# Shaping an antibody Fv against a Nonomuraea STAS domain

A phenylalanine is the only aromatic residue at this site on the STAS domain-containing protein from Nonomuraea. The rest of the largely helical surface mixes aliphatic side chains with polar and positively charged ones.

The target sequence: MLPFTLSCQHLPGGAVISVVGDVDATTSAHLDAYIAQLRRAPGDHLVFNLQKMPFLDSSGLNVLLNARKLAHQHGGEIHLANIQPAPARMLQITGVGQFLPLYDTLGHAITAMLAFARPRPPAAPETRGDVSV

The starting Fv: VH: QVQLQQSGPELVKPGVSVKISCKASGYTSPFDQMYWVKQRPGQGLEWIGWILPGYGLTKYNEKFKGKATLTADTSSSTASMQLSSLTSEDSAVYFCARRDTDGMDYWGQGTSVTVSS VL: DIVLTQSPASLAVSLGQRATISCRASESLFNYGLADLNWYQQKPGQPPKLLIYRASNLASGIPARFSGSGSRTDFTLTINPVEADDVATYYCQQNTQGTSTFGSGTKLEIK

Predicted complex (target, then binder):
């Protein structure tokens, strides 16, 4: 069994969480507790570096969606970087990938997080009602 | 086995709203999508939108934004669609369907809505 | 929006022969090694019934004479051999990017 390992780097407005190993029914509670422990404010942005996460099941997806829910309630967001094909297929199959922003690189995800921490840009011309919760 | 039971036919006047319910038996994963489809007489199928009941996440066909509102009550295993400001163009059969993560789906029997002056 | 173009609009086939129905997408449906393109059968007065999901997977309870193939933009439903019970309208459907569209339908009749 590949060792399940979590690490964190705090940044202005949130944190980067690196996930190594499978996120499944045996590890998802550990991830959930880790997020709760590291989070300094409920509106923190969370960037997940998923380069070394080869597997994600429904229990892990539940942890990510609940983390998203708390962040969204307080003006934050979660960001997923370097997702591998199998976890990405899970997001596609469930249809929830459009609610979990995906980035090709960790740098792109961090840039997006920092852009949210800046003064708000001019409002978009339209409401995004199709992705609201 | 999942079964979906939709509410009965509606005959309504223009300008009112109607709420169609879809009750599931044999509950499944909170990641099962509940989605809605419109079919006018003699015509094809038109996707309205979906809801992920466990999380309240919704996605709509742009054509139906402002027309349809999707909700779900997980305690009663019931999804609902409200159609507002009805016109004759809204006269159709409306189906609910549930798609599981394995790709199988299950359809309700359809609810006929007739909008007449 | 992704447009699905079905051809032909109607098809008449002799019993025991092969029927082939085409569905073409206006852009690729291929993401992360799969295409979320589905095939449905609908008979009058009934809800649609799933035949094929994710391009090529046979739905539970569907006879093996139904099959699906294709990739990216070009998809095919094959019925071989055609039986009398197959008289229906057939629709393709896609669920790319969390939105869905249906093809316009193909009516199958027995010659």
């Amino acid at each position: 069994m590949l060792p399940f390992t979590l690490s964190c780097q705090h940044l202005p407005g949130g944190a980067v969480i690196s996930v190594v190993g499978d996120v499944d029914a045996t590890t998802s509670a550990h991830l959930d507790a880790y997020i709760a422990q590291l989070r300094r404010a409920p509106g923190d942005h969370l960037v997940f570096n998923l380069q070394k996460m080869p597997f994600l099941d429904s229990s892990g997806l539940n942890v990510l969606l609940n983390a998203r829910k708390l962040a969204h309630q307080h003006g934050g967001e979660i960001h997923l970087a370097n997702i591998q094909p199998a976890p990405a297929r899970m997001l596609q199959i469930t249809g929830v990938g459009q609610f979990l922003p995906l980035y090709d690189t960790l740098g792109h995800a961090i840039t997006a997080m920092l852009a949210f921490a800046r003064p708000r840009p001019p409002a978009a011309p339209e409401t995004r009602g199709d992705v609201s919760v | 086995q999942v079964q979906l039971q939709q509410s009965g036919p509606e005959l309504v006047k223009p300008g009112v709203s109607v709420k169609i319910s879809c009750k599931a038996s044999g509950y499944t994963s909170p990641f099962d999508q509940m989605y809605w489809v419109k079919q006018r007489p003699g015509q094809g199928l038109e996707w309205i939108g979906w809801i992920l009941p466990g999380y309240g996440l919704t996605k709509y066909n742009e054509k139906f934004k402002g027309k349809a509102t999707l909700t779900a009550d997980t305690s009663s295993s019931t999804a609902s669609m409200q159609l507002s400001s009805l016109t004759s163009e809204d006269s159709a059969v409306y189906f609910c369907a549930r798609r599981d993560t394995d790709g199988m789906d299950y359809w309700g029997q359809g609810t006929s809505v007739t909008v007449s002056s | 929006d992704i447009v699905l173009t079905q051809s032909p609009a109607s098809l008449a086939v002799s019993l025991g022969q092969r029927a082939t129905i085409s569905c073409r997408a206006s852009e690729s449906l291929f993401n992360y090694g799969l295409a979320d393109l589905n095939w449905y059968q609908q008979k009058p007065g009934q809800p649609p019934k799933l035949l094929i999901y994710r391009a090529s997977n046979l739905a539970s309870g569907i006879p093996a004479r139904f099959s699906g193939s294709g990739s990216r933009t070009d998809f095919t439903l094959t019925i071989n051999p055609v039986e009398a019970d197959d008289v229906a309208t057939y629709y393709c459907q896609q669920n790319t990017q969390g939105t869905s569209t249906f093809g316009s339908g193909t009516k199958l009749e027995i010659k």

All structures here are computer models, and every effect on binding is predicted from them, not measured.

HC and LC mark the binder's heavy and light chains, each numbered sequentially, and residues without either prefix belong to the target. Each mutant is made from the working design, the best so far, and compared with it.

## The light-chain rim

Does LC Q97R make the binder stick better to the target? No, predicted binding stays roughly where it was. The CDR-L3 glutamine only grazes target Q98, and the arginine finds no lasting partner. With little to lose and nothing gained, the edit is set aside.

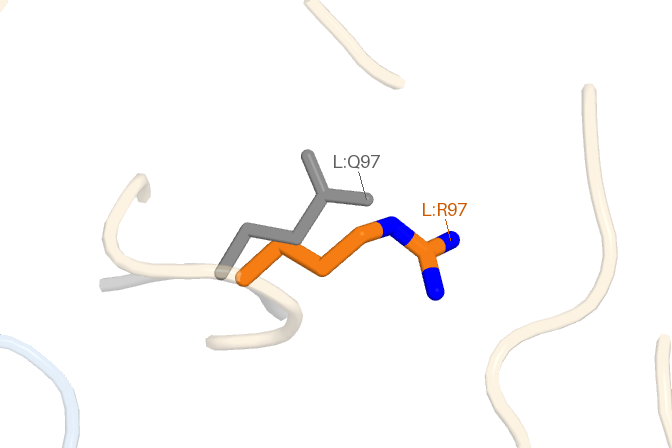
LC Q97R with the old binder overlaid on the new pose, in the close-up colours of gray for the old side chain, orange for the new and blue for target residues, none of which is near enough to appear here. The close-ups each come from a single predicted structure, whose polar contacts are dashed; the text goes by what most predictions agree on, which may be fewer bonds.

## The heavy chain around target N62 and L65

Is the HC F31P mutant better, worse or the same as the working design? Far worse, by prediction. The CDR-H1 phenylalanine lies against target S58, L61, N62, L65 and T94, whereas the proline mutant cannot be placed with confidence. Proline removes a broad hydrophobic face and constrains the backbone, and either change could be responsible.

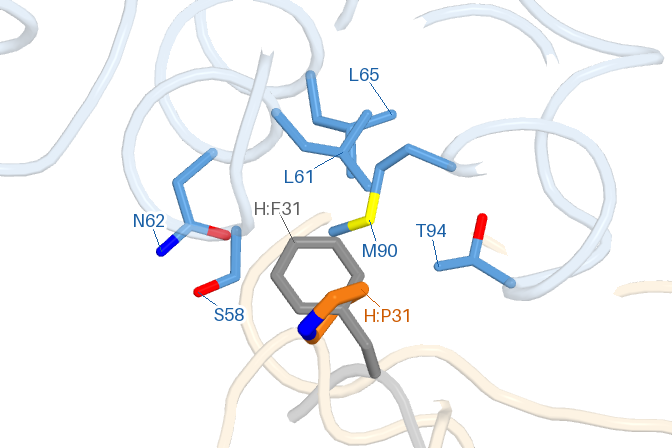
HC F31P with target S58, L61, N62, L65, M90 and T94.

How does HC Y55Q change affinity? It probably lowers it sharply. This CDR-H2 tyrosine hydrogen-bonds to target N62 and rests against L65. With glutamine, no reliable binding arrangement emerges. An amide can still make hydrogen bonds, but it is likely a poor substitute for a ring beside a leucine.

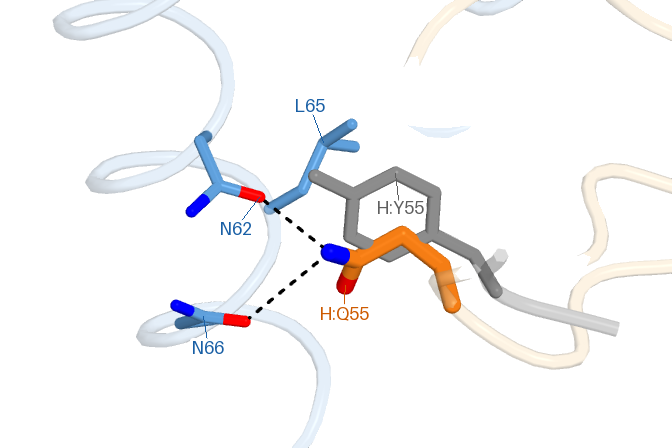
HC Y55Q with target N62, L65 and N66.

## The light chain at target Q92 and I93

Does LC N31L tighten the binder's hold? Yes, it is predicted to improve binding. In CDR-L1, both the asparagine and the leucine touch target Q92, and after the edit the neighbouring LC Y32 leans on Q92 too. Leucine may suit the nonpolar stem of that glutamine, or help seat the tyrosine. This mutant becomes the working design.

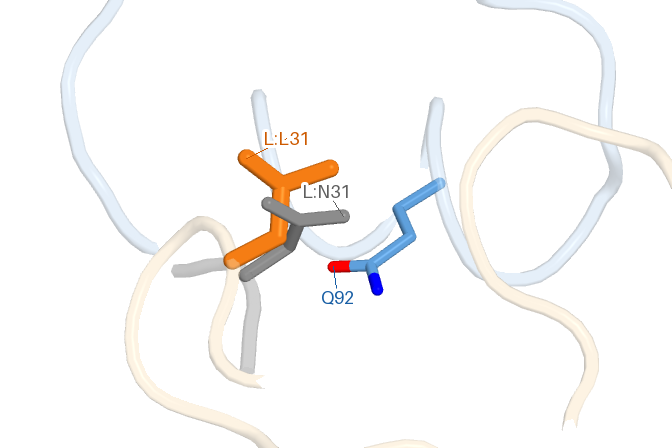
LC N31L with target Q92.

Is LC R54M better, worse or the same for binding? Better, in the model. The CDR-L2 arginine sits against target I93, and methionine keeps that contact without the charge, plausibly a better match for a hydrocarbon side chain.

Nearby, HC Q33 gains a hydrogen bond to the I93 backbone and HC T101 meets target M90, while LC L34 lets go of I93. The working design now carries LC N31L + R54M.

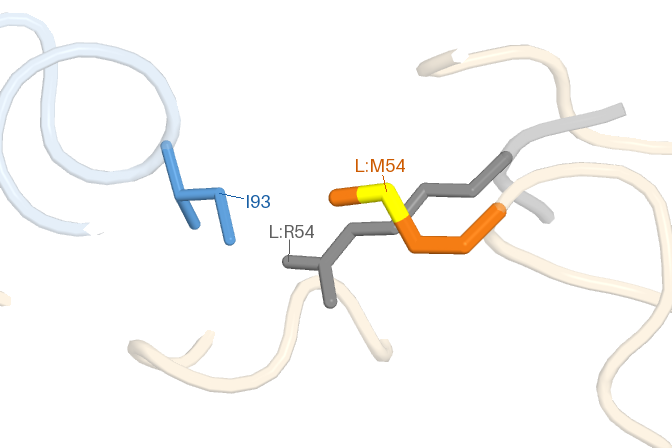
LC R54M with target I93.

## CDR-H2 and CDR-H3

What does HC L57F do to affinity? It probably leaves it about unchanged. The CDR-H2 leucine touches target F99, and phenylalanine keeps that contact while also reaching L65 and R68. The larger ring seems to fit, but its wider reach brings no clear benefit, so leucine stays.

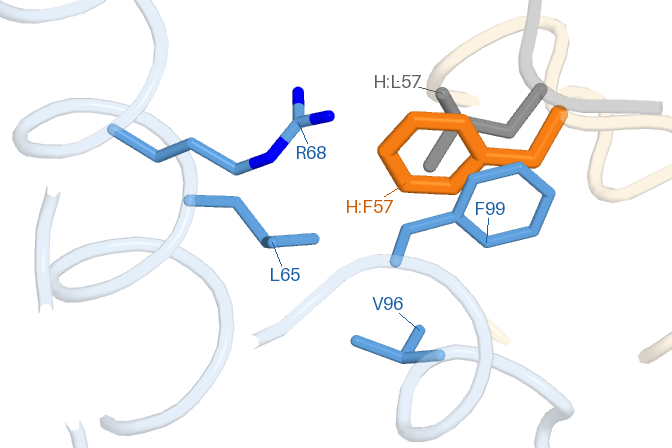
HC L57F with target L65, R68, V96 and F99.

Does HC G103P help the binder stick? No, predicted binding is much worse. The CDR-H3 glycine just brushes target I93, and proline holds no consistent contact.

The binder also moves on the target. HC Q33 loses its hydrogen bond to the I93 backbone and slides from T94 toward G95 and F99, while HC W50 leaves G95 and hydrogen-bonds to Q98. Glycine may permit a loop shape that proline cannot adopt.

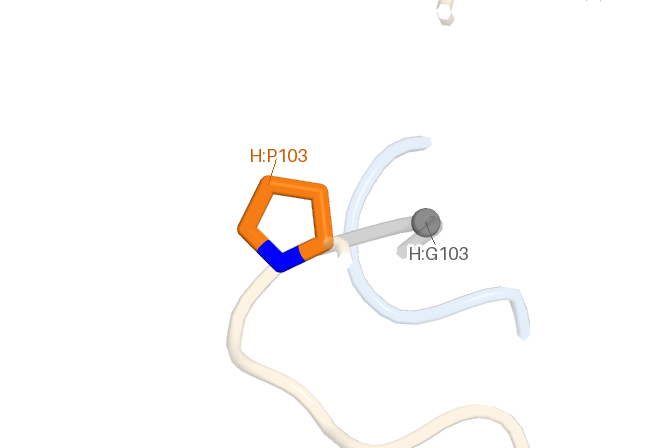
HC G103P with the old binder overlaid on the new pose and no target residue near enough to draw.

Does HC L57Y come out better, worse or the same? The prediction is far worse. Where leucine touches target F99, tyrosine also reaches L65, R68 and K69 and hydrogen-bonds to the backbones of L65 and K69. Meanwhile HC Q33 trades its I93 hydrogen bond and its packing against T94 for bonds to G95 and Q98, and HC W50 loses G95.

Since phenylalanine is tolerated here, the hydroxyl is the likely culprit. Its new hydrogen bonds may come at the expense of the fit elsewhere.

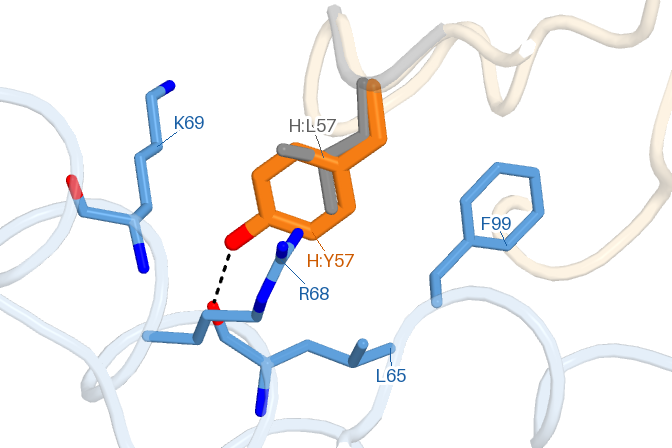
HC L57Y with target L65, R68, K69 and F99, the old binder overlaid on the new pose.

How does HC Y55N affect affinity? It probably reduces it greatly. The tyrosine's contacts with target N62 and L65 give way to a model too uncertain to read. As with glutamine, an amide apparently cannot stand in for the ring.

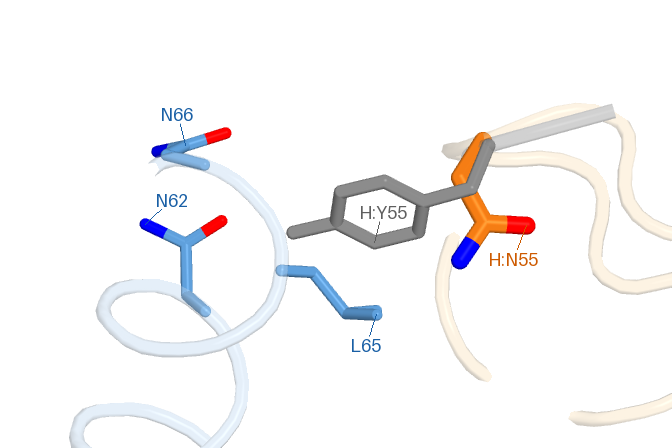
HC Y55N, overlaid on the earlier design's pose, with target N62, L65 and N66.

## CDR-L1 beside target Q92

Does LC L31H make the binder hold on better? No, it is expected to make binding much worse. In the working design the leucine only skims target Q92, and histidine is just as tentative with Q92 and D104.

The larger changes lie elsewhere, as the binder repositions. LC Y32 loses its backbone hydrogen bond to R89 and meets I83 and L102, LC M54 leaves I93, and HC F31 leaves V96. Leucine outperforms both polar residues tried here, perhaps by supporting the loop, since its own faint contact explains little.

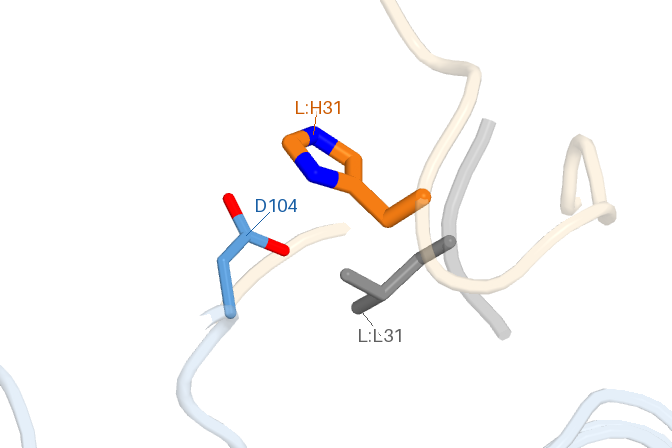
LC L31H with target D104, the old binder overlaid on the new pose.

## The heavy chain from target N62 to F99

Is HC Y55F better, worse or the same as the working design? About the same, as modelled. Phenylalanine gives up the hydrogen bond to target N62 but still lies against N62 and L65. Taken with the glutamine and asparagine mutants, this suggests that the ring matters and the hydroxyl is optional. Tyrosine is retained.

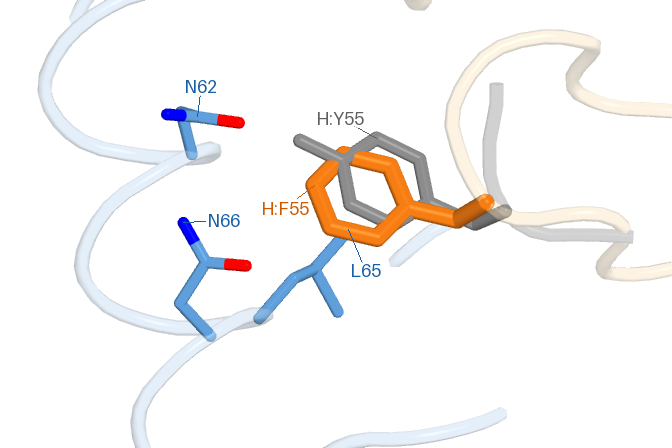
HC Y55F with target N62, L65 and N66.

How does HC Q33N alter affinity? It probably lowers it a great deal. The CDR-H1 glutamine hydrogen-bonds to the backbones of target I93 and T94 and nestles against T94. Asparagine, a methylene shorter, bonds to the T94 and G95 backbones instead.

The binder settles differently, with HC L52 meeting L65 and V96, but HC F31 losing V96, HC W50 losing G95 and HC T101 losing M90. Glutamine's length appears to keep the partners in register.

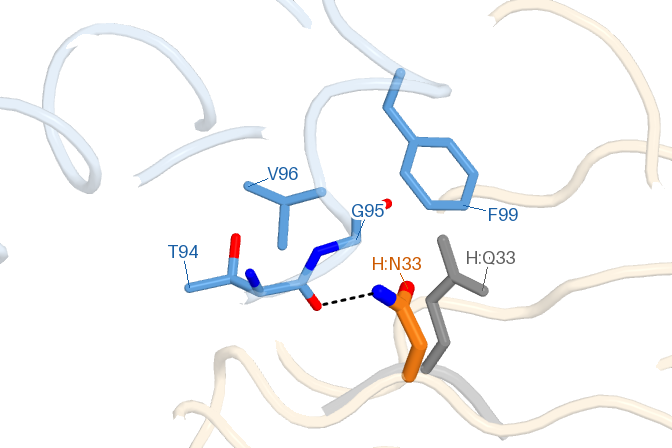
HC Q33N with target T94, G95, V96 and F99, the old binder overlaid on the new pose.

## CDR-L3 near target Q92 and Q98

Does LC G98L give the binder a better grip? No, predicted binding is worse. Glycine hardly reaches target Q98, whereas leucine presses against it, and the LC T96 backbone gains a hydrogen bond to Q92. These added contacts do not explain the decline, though the loop may need glycine's flexibility.

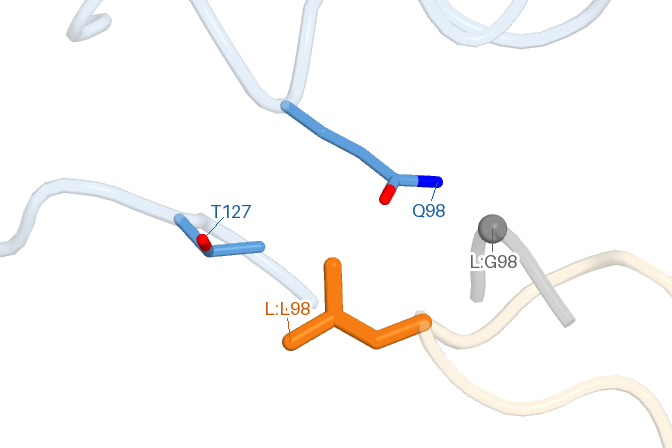
LC G98L with target Q98 and T127.

Is LC N95G better, worse or the same for binding? Worse, according to the model. Asparagine makes only glancing contact with target Q92, and glycine forms a backbone hydrogen bond to it. However, LC Y32 loses its bond to R89 as it picks up L102, and HC Q33 loses its I93 bond and its packing against T94. The asparagine may help organize its surroundings, and it stays.

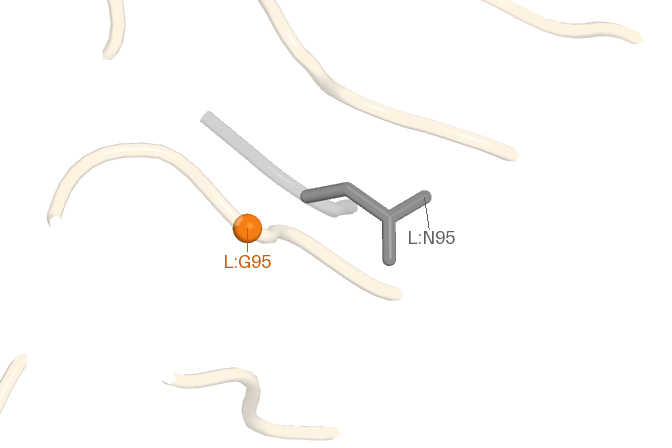
LC N95G, with no target residue near enough to draw.

## The whole interface

The best design carries LC N31L + R54M. It is predicted to bind far better than the starting Fv, with moderate confidence in the modelled interface.

Its sequence: VH: QVQLQQSGPELVKPGVSVKISCKASGYTSPFDQMYWVKQRPGQGLEWIGWILPGYGLTKYNEKFKGKATLTADTSSSTASMQLSSLTSEDSAVYFCARRDTDGMDYWGQGTSVTVSS VL: DIVLTQSPASLAVSLGQRATISCRASESLFLYGLADLNWYQQKPGQPPKLLIYMASNLASGIPARFSGSGSRTDFTLTINPVEADDVATYYCQQNTQGTSTFGSGTKLEIK

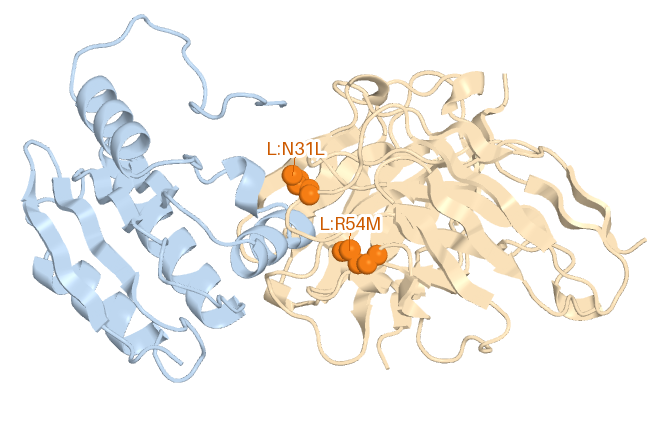
The final complex, with the target pale blue, the binder pale orange and the side chains that differ from the start as orange spheres.

On the heavy chain, the predictions favor phenylalanine at HC 31 against target S58, L61, N62, L65 and V96, and an aromatic ring at HC 55 beside N62 and L65. HC 33 is best left as glutamine, which reaches the I93 and T94 backbones. Target F99 accepts leucine or phenylalanine at HC 57.

On the light chain, they favor uncharged, nonpolar side chains: leucine at LC 31 near Q92, and methionine at LC 54 against I93. HC W50, on G95 and F99, and LC Y32, along P85 to Q92, also carry the modelled interface, though neither is tested by an edit.

The predictions argue against proline at HC 31 or HC 103, amides at HC 55, asparagine at HC 33, tyrosine at HC 57 and histidine at LC 31. They also favor keeping LC N95 and LC G98. Avoid chasing extra contacts that displace HC Q33 from the target backbone, because the mutants that lose its bond to I93 all have weaker predicted binding.